# Fitting an antibody to a MerR family regulator

How can one binder satisfy acidic side chains, basic side chains, exposed backbone and nonpolar patches at once? That is the problem posed by this largely helical site on a MerR family transcriptional regulator from Pseudomonadota. Every structure and binding outcome here comes from computation rather than experiment.

Target sequence: MTTHIAEGVWLNTSDICSFDHLVEVSGLTRDDLSDLIEAGIIEPSNQDPGNYFFYTHCIVIARTARRLRDDFELDSHGLALTLKLLDRIDRLETELADAQARLGMSRHAGR

Starting antibody Fv: VH: EVKLVESGGGLVKPGGSLKLSCTASGISLSDLLMSWVRQIPEKRLEWVASITKYGTQYYPDSVKGRFTISRDNVRNILYLQMSSLRSEDTALYYCARIRGPHYWGQGTLVTVSS VL: DIVMTQAAFSNPVTLGTSASISCRSTKSLRSIFAGNKLYWYLQKPGQSPQLLIYQGSVKDSGVPDRFSSSGSGTDFTLRISRVEAEDVGVYYCAQAVDDSYTFGGGTKLEIK

Numbering runs sequentially along each chain. Each variant is made from, and compared with, the current lead, initially the starting antibody.

## Variant 1

Problem: Would discarding lysine in place of heavy-chain Arg99, with arginine in place of light-chain Ser61, mean missing a better binder?

Solution: No, drop the pair; predicted binding declines. Arg99, in CDR-H3, hydrogen-bonds to the backbone of target Ala39 and Glu38, which lysine only grazes. In CDR-L2, the new arginine loses serine's packing against target Asn46. Either loss could be responsible.

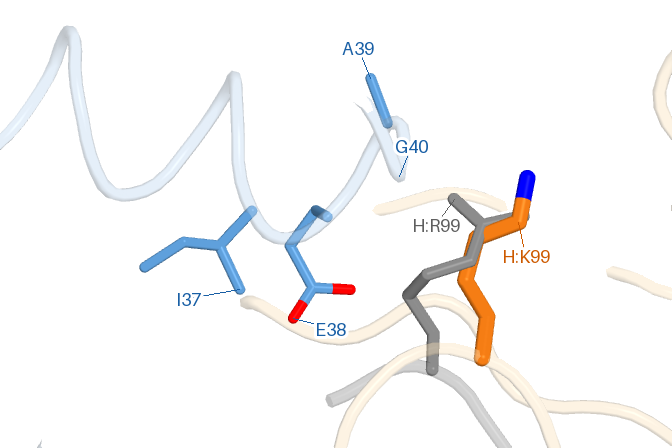
Lysine (orange) in place of heavy-chain Arg99 (gray), with target Glu38, Ala39 and Gly40 (blue). Dashes in these pictures mark polar contacts in a single prediction; only those that persist from model to model count as bonds in the text.

## Variant 2

Problem: With phenylalanine in place of heavy-chain Tyr54, would binding suffer?

Solution: No, predicted binding improves, and this becomes the current lead. The CDR-H2 ring gives up its hydrogen bond and packing with target Asp35, stays against His77 and picks up Ser76. The hydroxyl's bond may not repay the cost of shedding water.

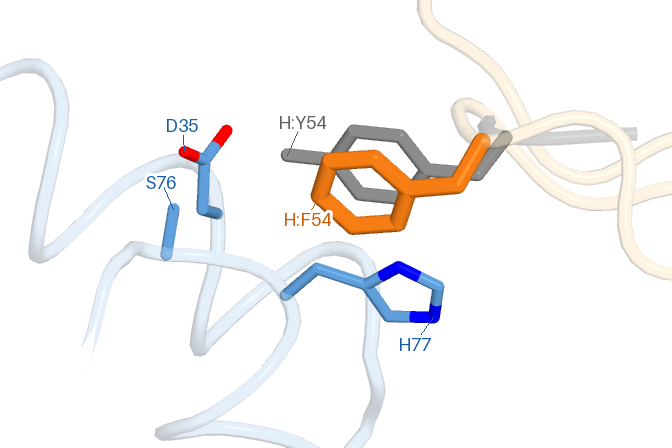
Phenylalanine in place of heavy-chain Tyr54, with target Asp35, Ser76 and His77.

## Variant 3

Problem: Would methionine in place of light-chain Ser31, with arginine in place of light-chain Asp99, compromise the antibody's hold?

Solution: Yes, the modelled hold weakens greatly. Methionine rests against target Asp87 without serine's hydrogen bond, the CDR-L3 salt bridge to target Lys84 disappears, and the antibody shifts. Putting positive charge near lysine is a plausible cause, though neither mutation is isolated.

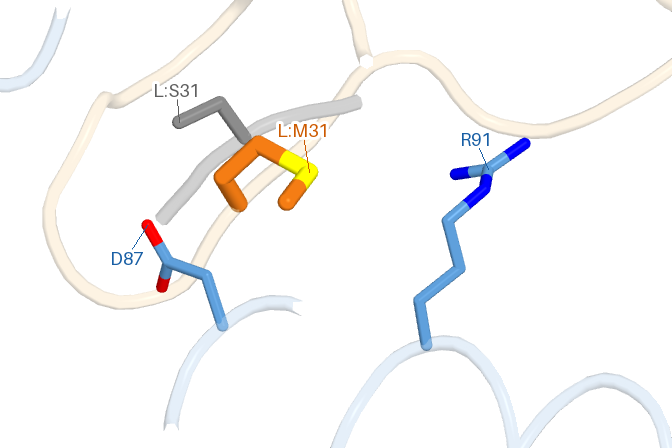
Methionine in place of light-chain Ser31, with target Asp87 and Arg91.

## Variant 4

Problem: Would skipping tyrosine in place of light-chain Gly35, with leucine in place of light-chain Asp60, mean missing a better binder?

Solution: Yes, predicted binding improves, and both join the current lead. In CDR-L1, glycine merely brushes target Trp10, whereas tyrosine hydrogen-bonds to the backbone of target Gly40 and Ile41 and lies against Ile61. In CDR-L2, leucine makes fuller contact with target Gln47. The antibody also shifts, and light-chain Ser31 loses its bond to target Asp87, so credit cannot be assigned to one mutation.

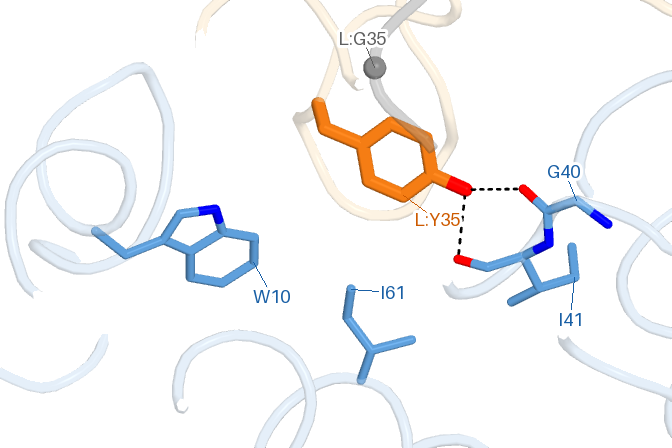
Tyrosine in place of light-chain Gly35, with target Trp10, Gly40, Ile41 and Ile61.

## Variant 5

Problem: With methionine in place of light-chain Ile32 and arginine in place of light-chain Lys59, would binding suffer?

Solution: No, it is predicted to hold steady, and neither is kept. Methionine preserves the packing against target Leu86, Asp87 and Asp90. The hydrogen bonds to target Asp87 and Tyr55 survive, probably because they use the antibody's backbone.

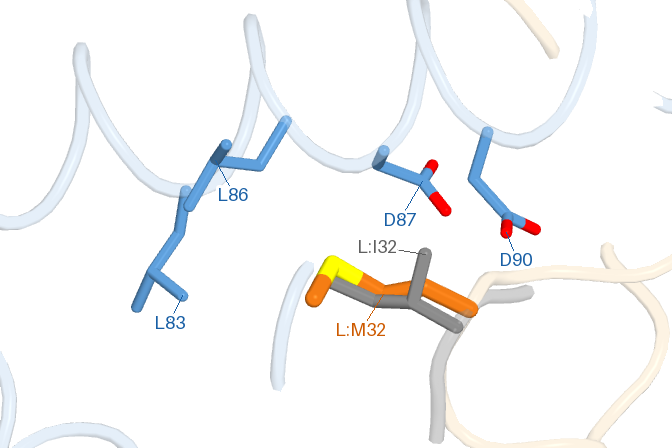
Methionine in place of light-chain Ile32, with target Leu86, Asp87 and Asp90.

## Variant 6

Problem: Would proline in place of light-chain Ser31, with phenylalanine in place of light-chain Asp98, loosen the hold?

Solution: Yes, predicted binding is far worse. The antibody cannot be placed reliably, so its new contacts are unknown. Phenylalanine cannot reproduce aspartate's salt bridges to target Arg88 and Arg91, and proline might distort CDR-L1, where serine only skims target Asp87.

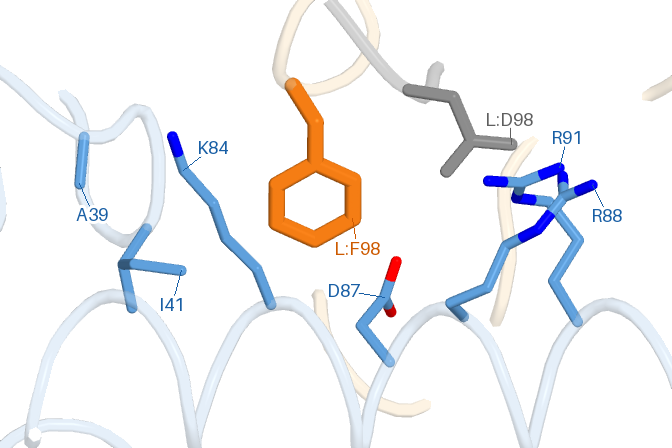
Phenylalanine in place of light-chain Asp98, with target Arg88 and Arg91.

## Variant 7

Problem: Would dropping valine in place of heavy-chain Leu32 sacrifice a better binder?

Solution: No, computed binding is about the same, so leucine stays. Valine sits more snugly against target Glu38, but this extra CDR-H1 contact brings no clear benefit.

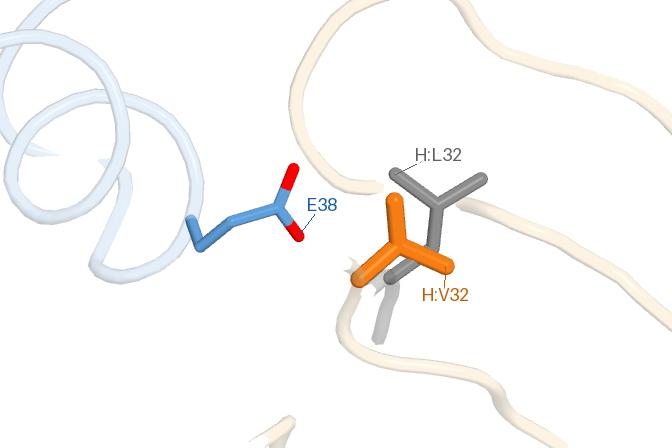
Valine in place of heavy-chain Leu32, with target Glu38.

## Variant 8

Problem: With tyrosine in place of heavy-chain Arg99, would binding suffer?

Solution: Yes, predicted binding suffers. Tyrosine scarcely reaches target Glu38, losing arginine's hydrogen bonds to the Glu38 and Ala39 backbone and its packing against Ala39 and Gly40. Lysine also misses those bonds, suggesting that these carbonyls suit arginine's long reach and multiple donors.

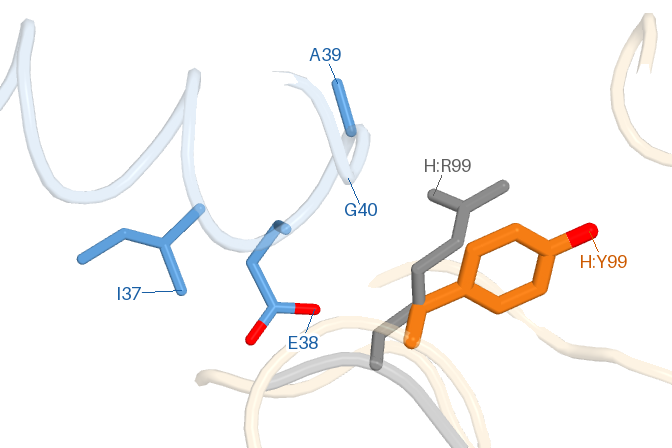
Tyrosine in place of heavy-chain Arg99, with target Glu38, Ala39 and Gly40.

## Variant 9

Problem: Would threonine in place of light-chain Ser28 compromise the hold?

Solution: Unlikely; the modelled hold is similar, and serine stays. Either residue only brushes target Arg91, and threonine adds just a glancing contact with target Thr94, so this CDR-L1 position appears peripheral.

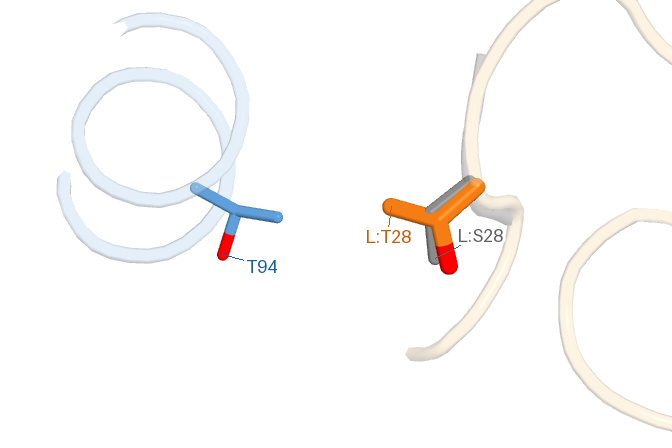
Threonine in place of light-chain Ser28, with target Thr94.

## Variant 10

Problem: Would omitting threonine in place of light-chain Ser31, with arginine in place of light-chain Lys59, overlook a better binder?

Solution: No, predicted binding is much the same, and the current lead stands. Both mutations conserve the chemistry: threonine skims target Asp87 as serine does, and arginine's backbone still bonds to target Tyr55.

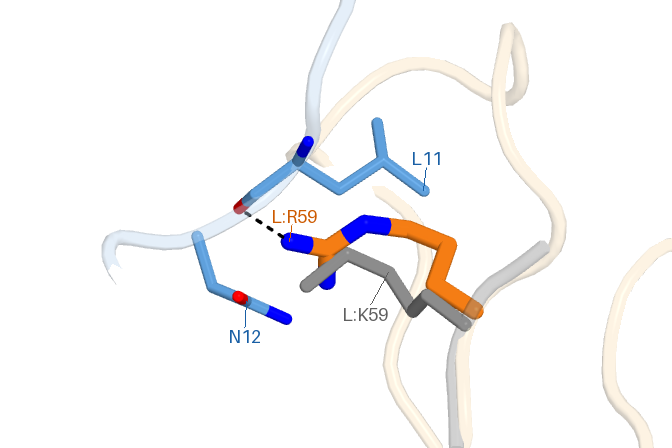
Arginine in place of light-chain Lys59, with target Leu11 and Asn12.

## Variant 11

Problem: With leucine in place of heavy-chain Phe54 and alanine in place of light-chain Tyr35, would binding suffer?

Solution: Yes, it is expected to weaken. Leucine still meets target His77, but alanine loses the bonds to the backbone of target Gly40 and Ile41 and the packing against Ile61. This points toward the missing tyrosine, although leucine may contribute.

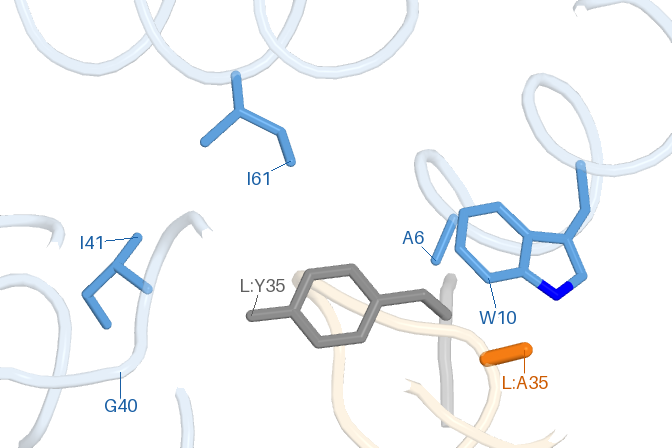
Alanine in place of light-chain Tyr35, with target Gly40, Ile41 and Ile61.

## Variant 12

Problem: Would phenylalanine in place of light-chain Val58 loosen the hold?

Solution: Probably not; the computed hold is comparable, and valine stays. The ring keeps this CDR-L2 position against target Tyr55 and His57 but loses Leu11. Extra bulk seems tolerated without reward.

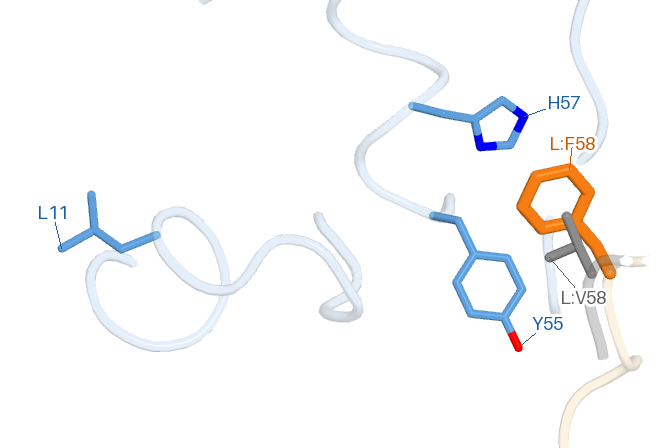
Phenylalanine in place of light-chain Val58, with target Leu11, Tyr55 and His57.

## Variant 13

Problem: Would discarding tryptophan in place of heavy-chain Phe54, with aspartate in place of light-chain Phe33, mean missing a better binder?

Solution: No, drop them; predicted binding falls sharply. Phe33, in CDR-L1, nestles among target Ile41, Ile61, Thr64 and Leu83. Of these, aspartate retains only Ile61, while its backbone bonds to target His57 and the antibody shifts. Tryptophan keeps target His77 and adds Asp35. Charge in a largely nonpolar pocket is the likelier culprit, though the pairing prevents certainty.

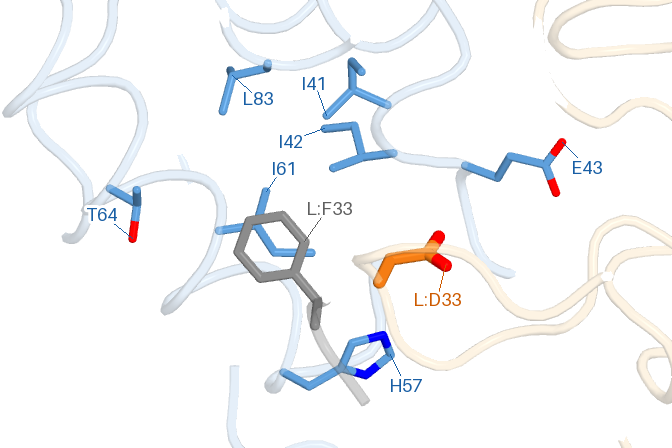
Aspartate in place of light-chain Phe33, with target Ile41, His57, Ile61, Thr64 and Leu83.

## Variant 14

Problem: With lysine in place of light-chain Arg30 and histidine in place of light-chain Gln55, would binding suffer?

Solution: No, modelled binding holds steady, and neither is kept. Lysine loses the salt bridge to target Glu7, while histidine trades a hydrogen bond with target His57 for packing against Ile42. These polar contacts may be worth little, or the changes may offset each other.

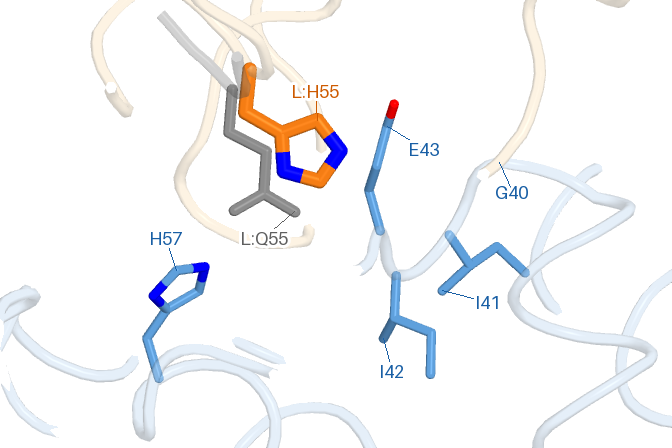
Histidine in place of light-chain Gln55, with target Ile42 and His57.

## Variant 15

Problem: Would glycine in place of light-chain Ala34, with threonine in place of light-chain Ser57, compromise the hold?

Solution: Unlikely; the predicted hold is about the same, and the current lead stands. Alanine's packing against target Ala6 and serine's faint contact with target Leu11 both vanish, suggesting that neither bears much load.

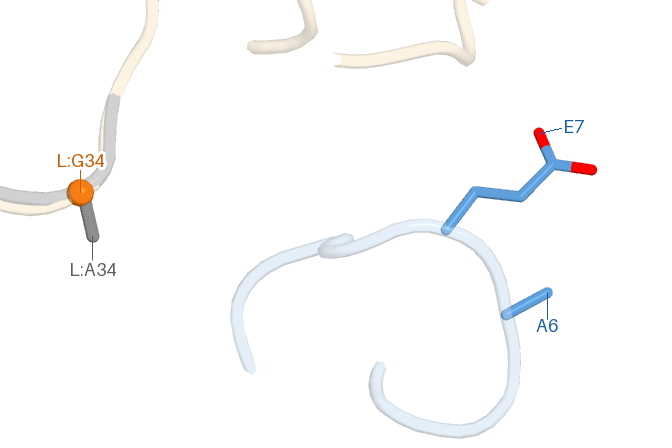
Glycine in place of light-chain Ala34, with target Ala6 and Glu7.

## Variant 16

Problem: Would passing over alanine in place of heavy-chain Arg97 forfeit a better binder?

Solution: No, computed binding is similar, so arginine stays. The CDR-H3 salt bridge to target Glu38 disappears, but heavy-chain Leu33 and Lys53 gain contacts with that glutamate, perhaps compensating.

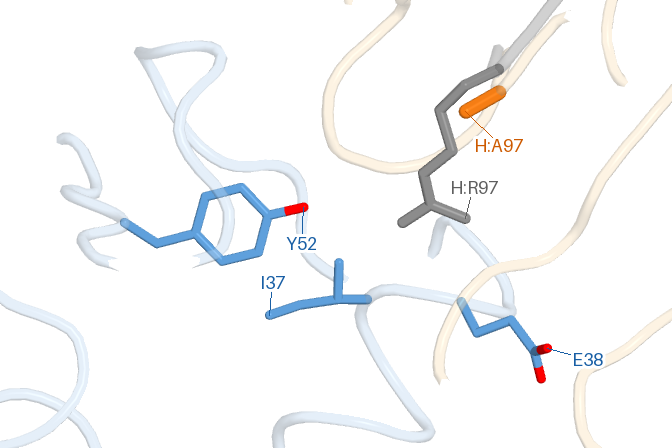
Alanine in place of heavy-chain Arg97, with target Glu38 and Tyr52.

## Variant 17

Problem: With glutamate in place of light-chain Tyr39 and glycine in place of light-chain Asp98, would binding suffer?

Solution: Yes, predicted binding declines. Tyrosine's hydrogen bond and packing with target Glu43 are lost, as are aspartate's salt bridges to target Arg88 and Arg91. Neither replacement makes lasting contact, and target Glu43 may repel the new glutamate. Either mutation could explain the decline.

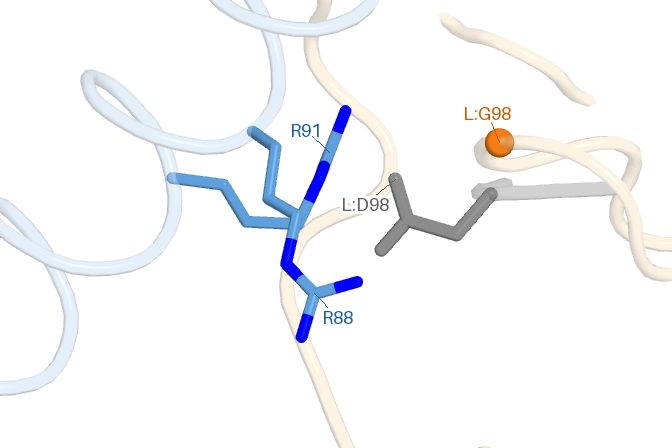
Glycine in place of light-chain Asp98, with target Arg88 and Arg91.

## The resulting design

Variant 4 is the overall best, carrying phenylalanine in place of heavy-chain Tyr54, tyrosine in place of light-chain Gly35 and leucine in place of light-chain Asp60. Its interface is confidently modelled, and it is predicted to bind far better than the starting antibody.

Final sequence: VH: EVKLVESGGGLVKPGGSLKLSCTASGISLSDLLMSWVRQIPEKRLEWVASITKFGTQYYPDSVKGRFTISRDNVRNILYLQMSSLRSEDTALYYCARIRGPHYWGQGTLVTVSS VL: DIVMTQAAFSNPVTLGTSASISCRSTKSLRSIFAYNKLYWYLQKPGQSPQLLIYQGSVKLSGVPDRFSSSGSGTDFTLRISRVEAEDVGVYYCAQAVDDSYTFGGGTKLEIK

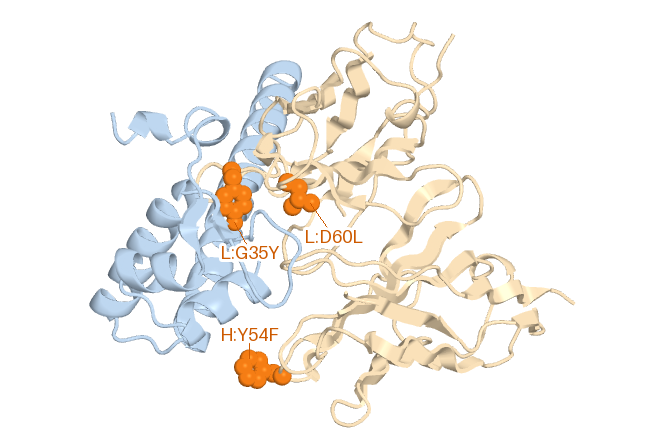
The final complex, with the target pale blue, the antibody pale orange and the mutated side chains as orange spheres.

## What this target wants

In the heavy chain, the predictions favor arginine at 99, bonding to the backbone of target Glu38 and Ala39, and phenylalanine over tyrosine at 54, against target His77. Single mutations support both choices.

In the light chain, the evidence comes from paired mutations. It favors a nonpolar ring at 33 for the pocket around target Ile61, tyrosines at 35 and 39 to combine packing with hydrogen bonds, and leucine at 60 against target Gln47. Aspartates at 98 and 99 complement target Lys84, Arg88 and Arg91.

The predictions argue against putting charge in that pocket, removing or reversing those acidic charges, and possibly placing methionine or proline at light-chain 31. Conservative swaps at light-chain 28, 31, 32 and 59 appear tolerated, but bring no clear predicted gain.